# Fitting a nanobody to a mixed nonpolar and charged surface

A binder gains from burying nonpolar surface, but pays whenever it strips water from a charge without supplying a partner. The site considered here, on an antibiotic biosynthesis monooxygenase from Actinomycetota, poses both problems: its helices mix phenylalanines and alanines with lysine and arginine, and a nearby loop carries charges of both signs. The binder is a 112-residue nanobody. All structures and effects on binding are computed, not measured.

Target sequence: MPTLRIEHPITDYQTWRGAFDSFAPAREKAGVQQHRILLPVDDQQYVTVDLDFATIEAAQRFRAFLETTVWSDPDRAPALAGTPRTRILTPPDSDR

Starting nanobody: EVQLVESGGGLVQAGGSLRLSCVASGIDSPLDNAAWYRQPPGNERDWVATIFFDFPVYADSVKGRFTVSRDNAKNTLYLQMNSLEPEDTATYYCWDTDNGIWGQGTLVTVSS

Co-folded model of the target and the binder:
Amino acid sequence: MPTLRIEHPITDYQTWRGAFDSFAPAREKAGVQQHRILLPVDDQQYVTVDLDFATIEAAQRFRAFLETTVWSDPDRAPALAGTPRTRILTPPDSDR
Amino acid sequence: EVQLVESGGGLVQAGGSLRLSCVASGIDSPLDNAAWYRQPPGNERDWVATIFFDFPVYADSVKGRFTVSRDNAKNTLYLQMNSLEPEDTATYYCWDTDNGIWGQGTLVTVSS
Repeated sequence: MPTLRIEHPITDYQTWRGAFDSFAPAREKAGVQQHRILLPVDDQQYVTVDLDFATIEAAQRFRAFLETTVWSDPDRAPALAGTPRTRILTPPDSDR
Repeated sequence: EVQLVESGGGLVQAGGSLRLSCVASGIDSPLDNAAWYRQPPGNERDWVATIFFDFPVYADSVKGRFTVSRDNAKNTLYLQMNSLEPEDTATYYCWDTDNGIWGQGTLVTVSS
């Protein structure tokens, strides 16, 4: 199951969480099956988010939406305090 | 060859309405992740609205006045613009996010 991992600096978690929650319908349309929000123990002004998808294509399409519509607009990403870093990750094959 | 062609621009009085269309040709994929941008005279291109499948997102300056929609059967993206203001004067561009393609633009002029 592919995972879109997103991480970036934030101004504060509560502002970031409000924006994150406002896009729940977009995540549902994108086919996000579950999400995990984690903060570094040594940096509470930085967020990591994992979004799980059924396919790599779905993860790629949602990332493009975030890049072009959400992260490019301060009104849609009010807590964004630096450039997001992303990776699309898959589990290793079972015979690793 | 893939193209996006906008139409429906023109001159309209403040308070008026226009509907823009963006037709994709030369591709067989739907406009599932697409957007409208506008470039006011002498300014940078600004984001106006995005549609991601059936989920629309709007810039604050147009929220409540503009509606983005699409018709998959016609491979067409629409922008319904109501309560137009002189500040909405710009060349409007369609953008296909999945294919990274811009349209040619259609000019909207709103007179006071």

Numbering runs sequentially along each chain and follows no antibody scheme. At the start, the binder's CDR2 loop lies against target F65 and its neighbors, CDR3 meets target R61 and A64, and framework W47 rests on target T69 and R76. Each step makes replacements in the baseline, the best design so far.

## Step 1: T97H

Binder T97, in CDR3, packs against target A64. In this binder, T97H is predicted to reduce binding. The variant has no reliable placement on the target, so its contacts are unknown. A flat, polar imidazole may be a poor partner for alanine's methyl group. T97 stays.

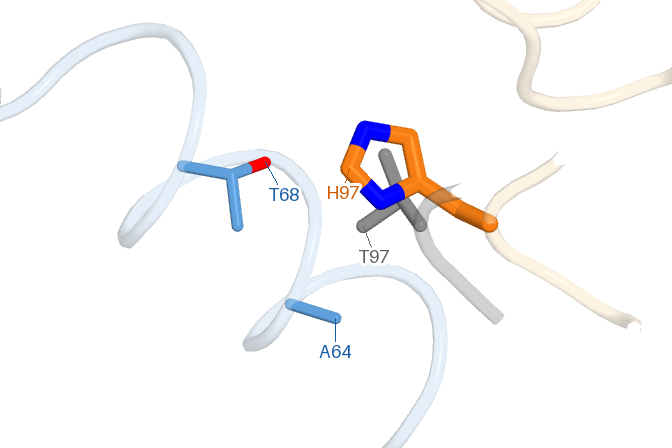
T97H near target A64 and T68, with the old side chain in gray, the new one in orange and target residues in blue. Dashes in these pictures mark polar contacts in a single prediction; the discussion ignores those that don't recur across predictions.

## Step 2: T97I

The same threonine, resting on target A64, now becomes isoleucine. T97I appears in the model to improve binding greatly. I97 keeps A64 and also reaches target T68, while binder D54 gains contact with target K29. Isoleucine is branched like threonine but longer and without a hydroxyl, so it probably covers the methyl groups of A64 and T68 at little cost in lost hydration. This variant becomes the baseline.

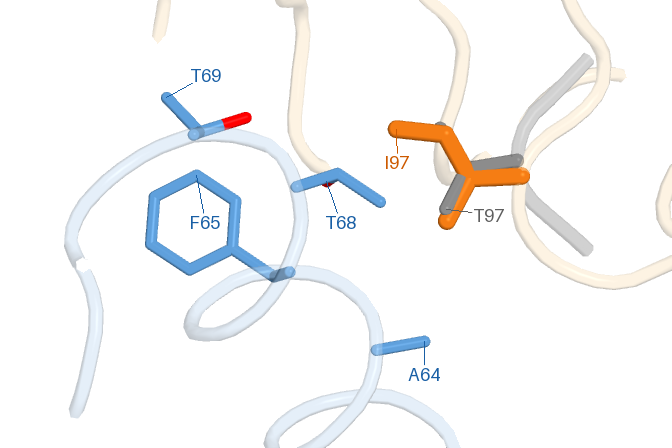
T97I with target A64, F65, T68 and T69.

## Step 3: F53Y

Binder F53, in CDR2, lies against target K29 and R61. Introduced into the baseline, F53Y produces essentially no net change in predicted binding. Y53 keeps both contacts and adds a hydrogen bond to R61. Such a bond may only replace one that water already supplies. The baseline keeps F53.

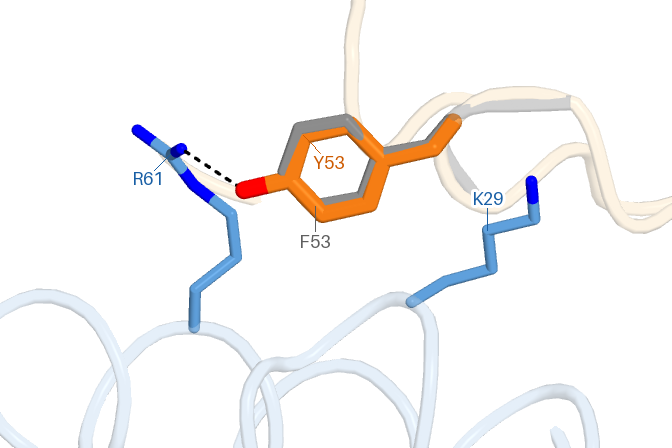
F53Y beside target K29 and R61.

## Step 4: F52N, F55Y and D98T

Binder F52 contacts target K29, A30, R61, F62 and F65, and binder F55 covers target F23, P25, A26 and F65. In CDR3, D98 forms a salt bridge with target R61. Of the baseline and the triple variant, the better predicted binder is the baseline, by a wide margin. The model cannot place the variant with confidence. Losing a ring, adding a hydroxyl to a nonpolar patch and removing a charge could each contribute, and this step cannot separate them.

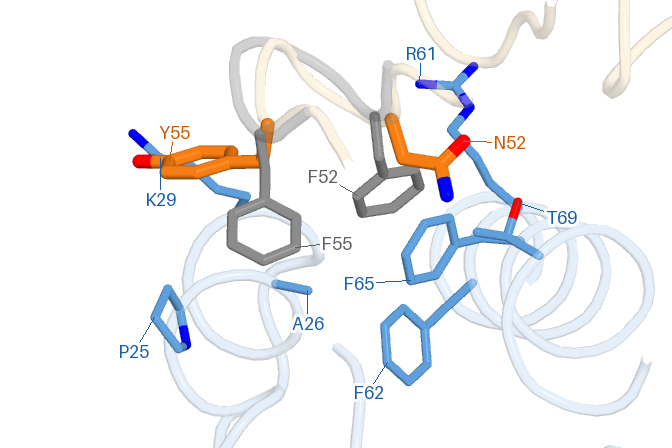
F55Y and F52N, laid onto the baseline's pose, with target P25, A26, K29, R61, F62, F65 and T69.

## Step 5: I97S

Binder I97 spans target A64 and T68. Variant I97S, modelled against the target, shows a large loss in affinity. No dependable pose emerges. Serine is short and polar, and presumably leaves uncovered the surface that isoleucine buries. I97 stays.

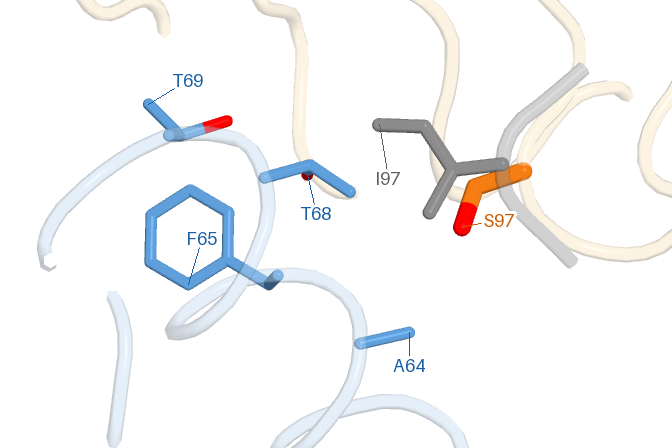
I97S with target A64, F65, T68 and T69.

## Step 6: F53L, I97M and D98G

Binder F53 touches target K29 and R61, I97 touches target A64 and T68, and D98 pairs with R61. In this binder, the three replacements are expected to reduce binding sharply. The variant's position is uncertain. Methionine is nonpolar but unbranched, leucine lacks the ring, and glycine cannot form a salt bridge, yet none can be blamed individually. The baseline stands.

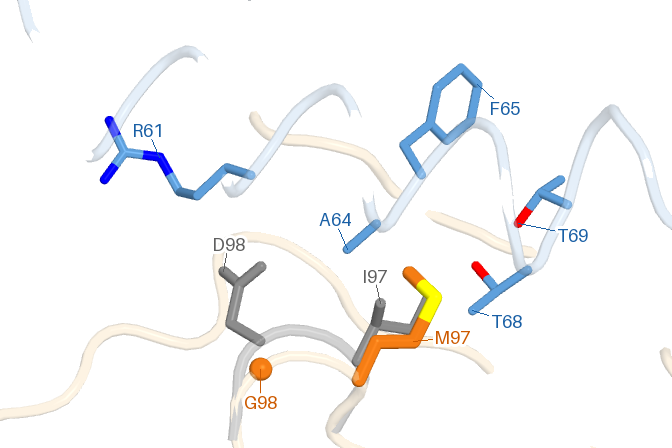
I97M and D98G with target R61, A64, F65, T68 and T69.

## Step 7: F53W, V57Y and D98R

Binder V57, in CDR2, sits on target F65 and T69. F53 lies against target K29 and R61, and D98 balances the charge of R61. The combination appears in the model to impair binding.

Y57 extends to target F23 and R76, but W53 holds only K29, and R98 puts a positive charge beside R61. Elsewhere, binder F55 trades target F23 for K29, binder F52 and D54 lose contacts, and binder D60 approaches the like charge of target D73. Repulsion may outweigh the tyrosine's extra packing, although no single cause is isolated. None of the three is kept.

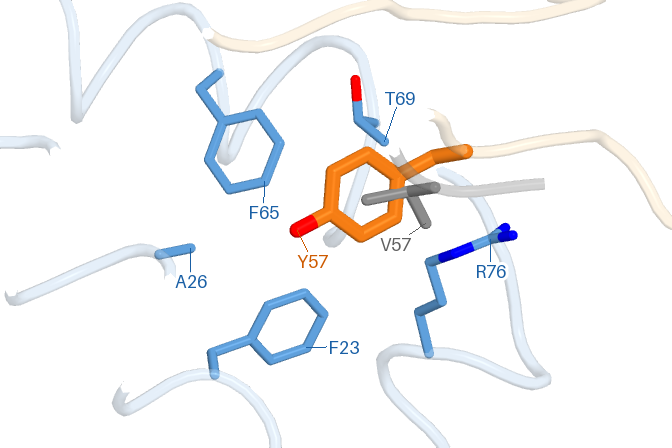
V57Y with target F23, A26, F65, T69 and R76.

## Step 8: I97V

Here the binder isoleucine on target A64 and T68 is shortened by one carbon. Introduced into the baseline, I97V produces a loss in predicted binding. V97 still touches both residues, but target R76 loses its salt bridge with binder D60, along with an unfavorable approach by binder K63. Valine may fill the space less fully, or let the nanobody settle differently. I97 is retained.

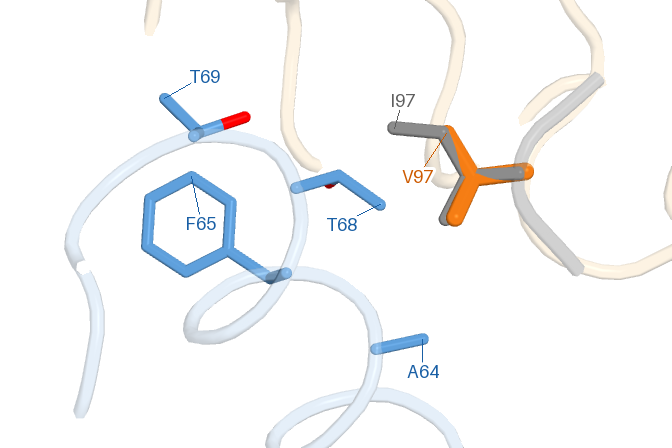
I97V with target A64, F65, T68 and T69.

## Step 9: F52L

Binder F52 sits among target K29, A30, R61, F62 and F65. Between the baseline and the F52L variant, the baseline is predicted to bind far better. The variant finds no convincing pose. Since leucine is also hydrophobic, the size and flat face of the ring probably matter here, as fits its aromatic neighbors on the target. F52 stays.

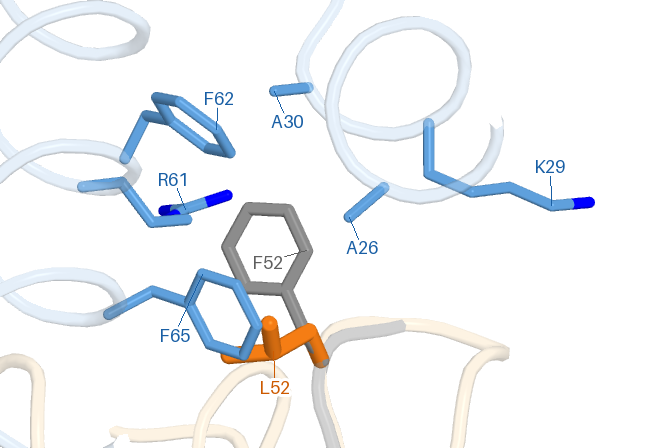
F52L, laid onto the baseline's pose, with target A26, K29, A30, R61, F62 and F65.

## Step 10: I97G

This replacement removes the binder side chain that covers target A64 and T68. For variant I97G, the computed result is a large loss in affinity. Its placement is unresolved. Glycine offers nothing to pack with and may also loosen CDR3, in keeping with a need for nonpolar bulk here. The baseline is unchanged.

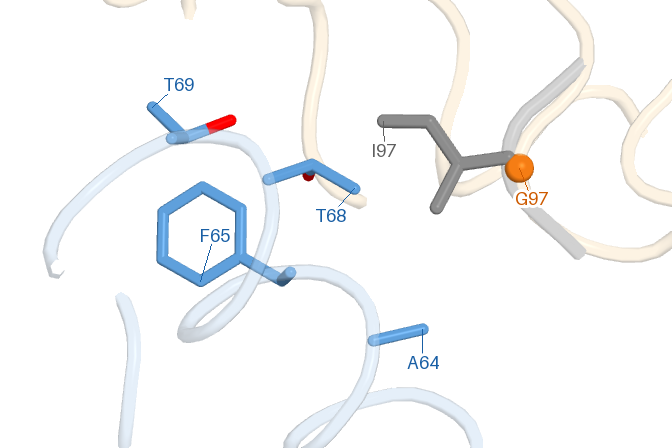
I97G, laid onto the baseline's pose, with target A64, F65, T68 and T69.

## Step 11: D98L

Binder D98 both packs against target R61 and pairs with its charge. In this binder, D98L is predicted to reduce binding severely. No trustworthy pose results. Leucine has a similar branched shape but no charge, which points to the carboxylate as the useful feature. That reading also fits the losses in the combinations with threonine, glycine or arginine here. D98 stays.

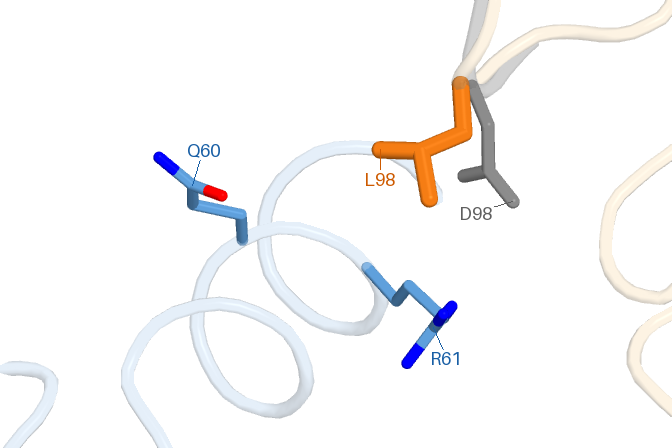
D98L beside target Q60 and R61.

## Step 12: D28G, P56I and N99R

Binder D28, P56 and N99 lie in CDR1, CDR2 and CDR3 respectively, and none touches the target consistently. Together, the replacements appear in the model to impair binding. The new residues make no steady contact either, so the contacts do not explain the loss. A change in loop shape is possible, and all three are dropped.

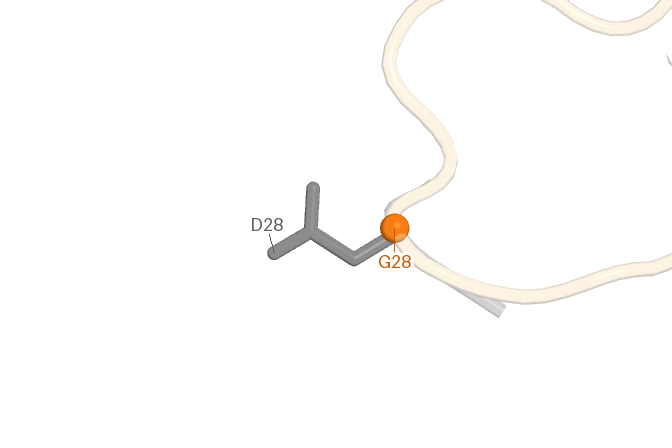
D28G, with no target residue close enough to be drawn.

## Step 13: F53S, F55M and W95L

Binder F53 rests on target K29 and R61, F55 covers target F23, P25, A26 and F65, and W95 in CDR3 grazes target T68. Introduced into the baseline, this set produces a large loss in predicted binding.

S53 only brushes K29, M55 keeps P25 and A26 but loses both phenylalanines, and L95 makes no lasting contact. Binder F52 also loses R61, and binder D54 loses its packing and salt bridge with K29. Removing three aromatic side chains probably thins the interface, though their shares are unknown. The baseline stands.

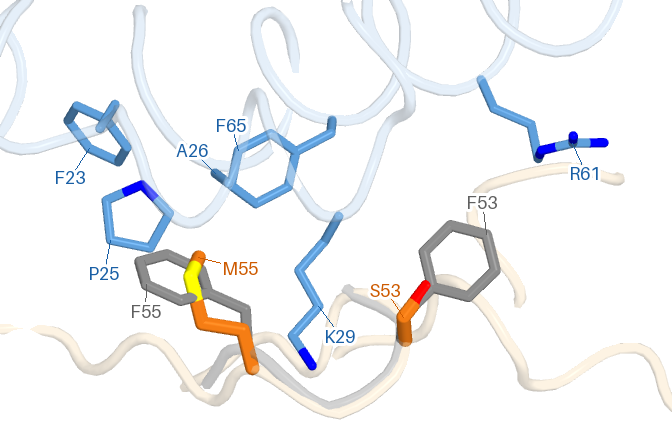
F55M and F53S with target F23, P25, A26, K29, R61 and F65.

## Step 14: G100K

Binder G100, in CDR3, has no steady contact with the target. Of the baseline and the G100K variant, the better predicted binder is the variant. K100 also stays clear of the target. Elsewhere, binder V57 gains target R76, binder K63 no longer crowds that arginine, and binder F52 loses target R61. The effect is presumably indirect, perhaps because replacing glycine restricts the loop. G100K joins T97I in the baseline.

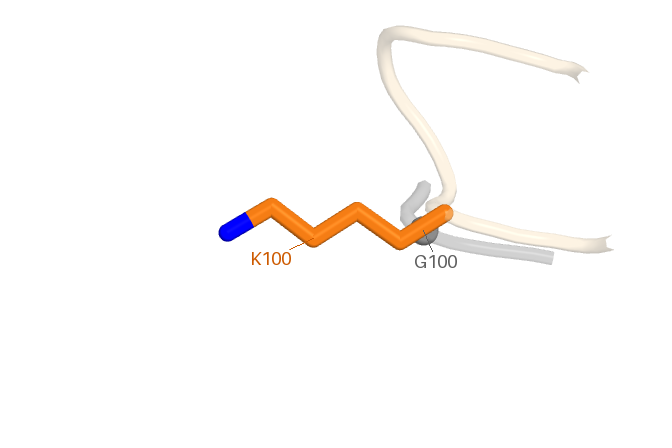
G100K, with no target residue close enough to be drawn.

## Step 15: A35Y, T50N and Y58G

Binder A35 lightly touches target T68. In CDR2, T50 packs on target F65 and T69 and hydrogen-bonds to T69, while the backbone of Y58 bonds to target R76. Modelled against the target, this variant shows a large loss in affinity. It cannot be placed reliably. Tyrosine might crowd T68, asparagine might miss threonine's bonding geometry, and glycine might loosen the backbone, but these possibilities remain entangled. None is carried forward.

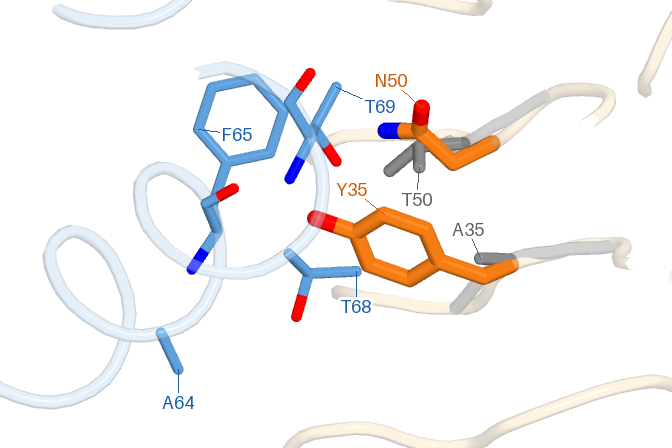
T50N and A35Y, laid onto the baseline's pose, with target A64, F65, T68 and T69.

## Step 16: D32E, F53Y and P56L

Binder D32, in CDR1, grazes target R61. In the current baseline F53 packs only on target K29, and P56 has no steady contact. In this binder, the three replacements are predicted to boost binding.

Y53 stays on K29, while E32 and L56 make no consistent contact. Framework Y37 gains target T68, but binder N33 loses a hydrogen bond to the backbone of target R61, binder F52 loses K29, and binder V57 loses target F65. These shifts do not clearly explain the gain. F53Y alone was neutral in an earlier baseline, so the credit stays with the group, and all three are kept.

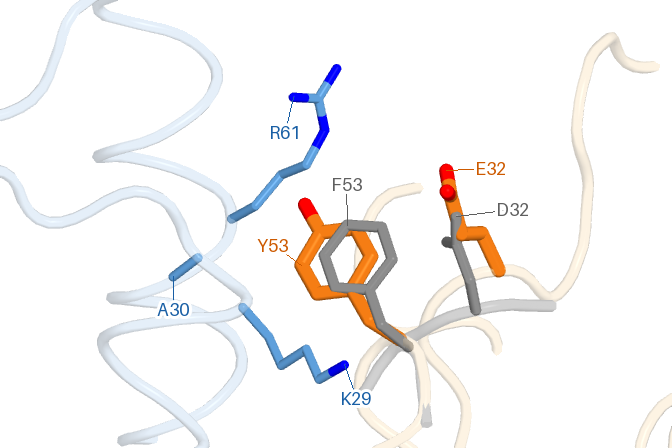
F53Y and D32E with target K29, A30 and R61.

## The resulting design

The best design overall carries D32E, F53Y, P56L, T97I and G100K. It is predicted to bind far better than the starting nanobody, with a confidently modelled interface.

Its sequence: EVQLVESGGGLVQAGGSLRLSCVASGIDSPLENAAWYRQPPGNERDWVATIFYDFLVYADSVKGRFTVSRDNAKNTLYLQMNSLEPEDTATYYCWDIDNKIWGQGTLVTVSS

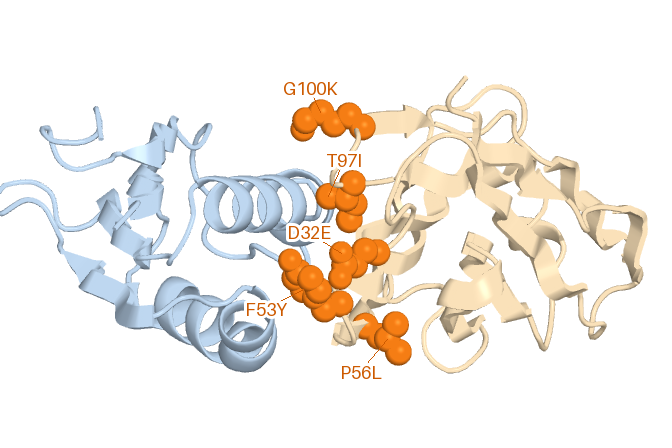
The whole complex, with the target in pale blue, the binder in pale orange and side chains that differ from the start as orange spheres.

## What this target wants from a binder

The predictions favor an aromatic center around target F65. Binder F52 covers it along with target A26, A30, R61 and F62, and leucine is a poor substitute. Binder F55 extends the cover to target F23 and P25, though it was changed only in combinations. At binder position 53, either phenylalanine or tyrosine suits target K29.

In CDR3, the predictions favor isoleucine at 97 against target A64 and T68, and aspartate at 98 opposite target R61. Around the edge, the model retains binder T50 bonded to target T69, W47 packed on T69, D73 and R76, and the Y58 backbone and D60 engaging R76. The separate value of these edge contacts is untested.

On the computed evidence, avoid smaller or polar side chains at 97, loss of the negative charge at 98, and stripping the CDR2 rings. Residues that never touch the target still deserve attention, since replacing them moves predicted binding in both directions.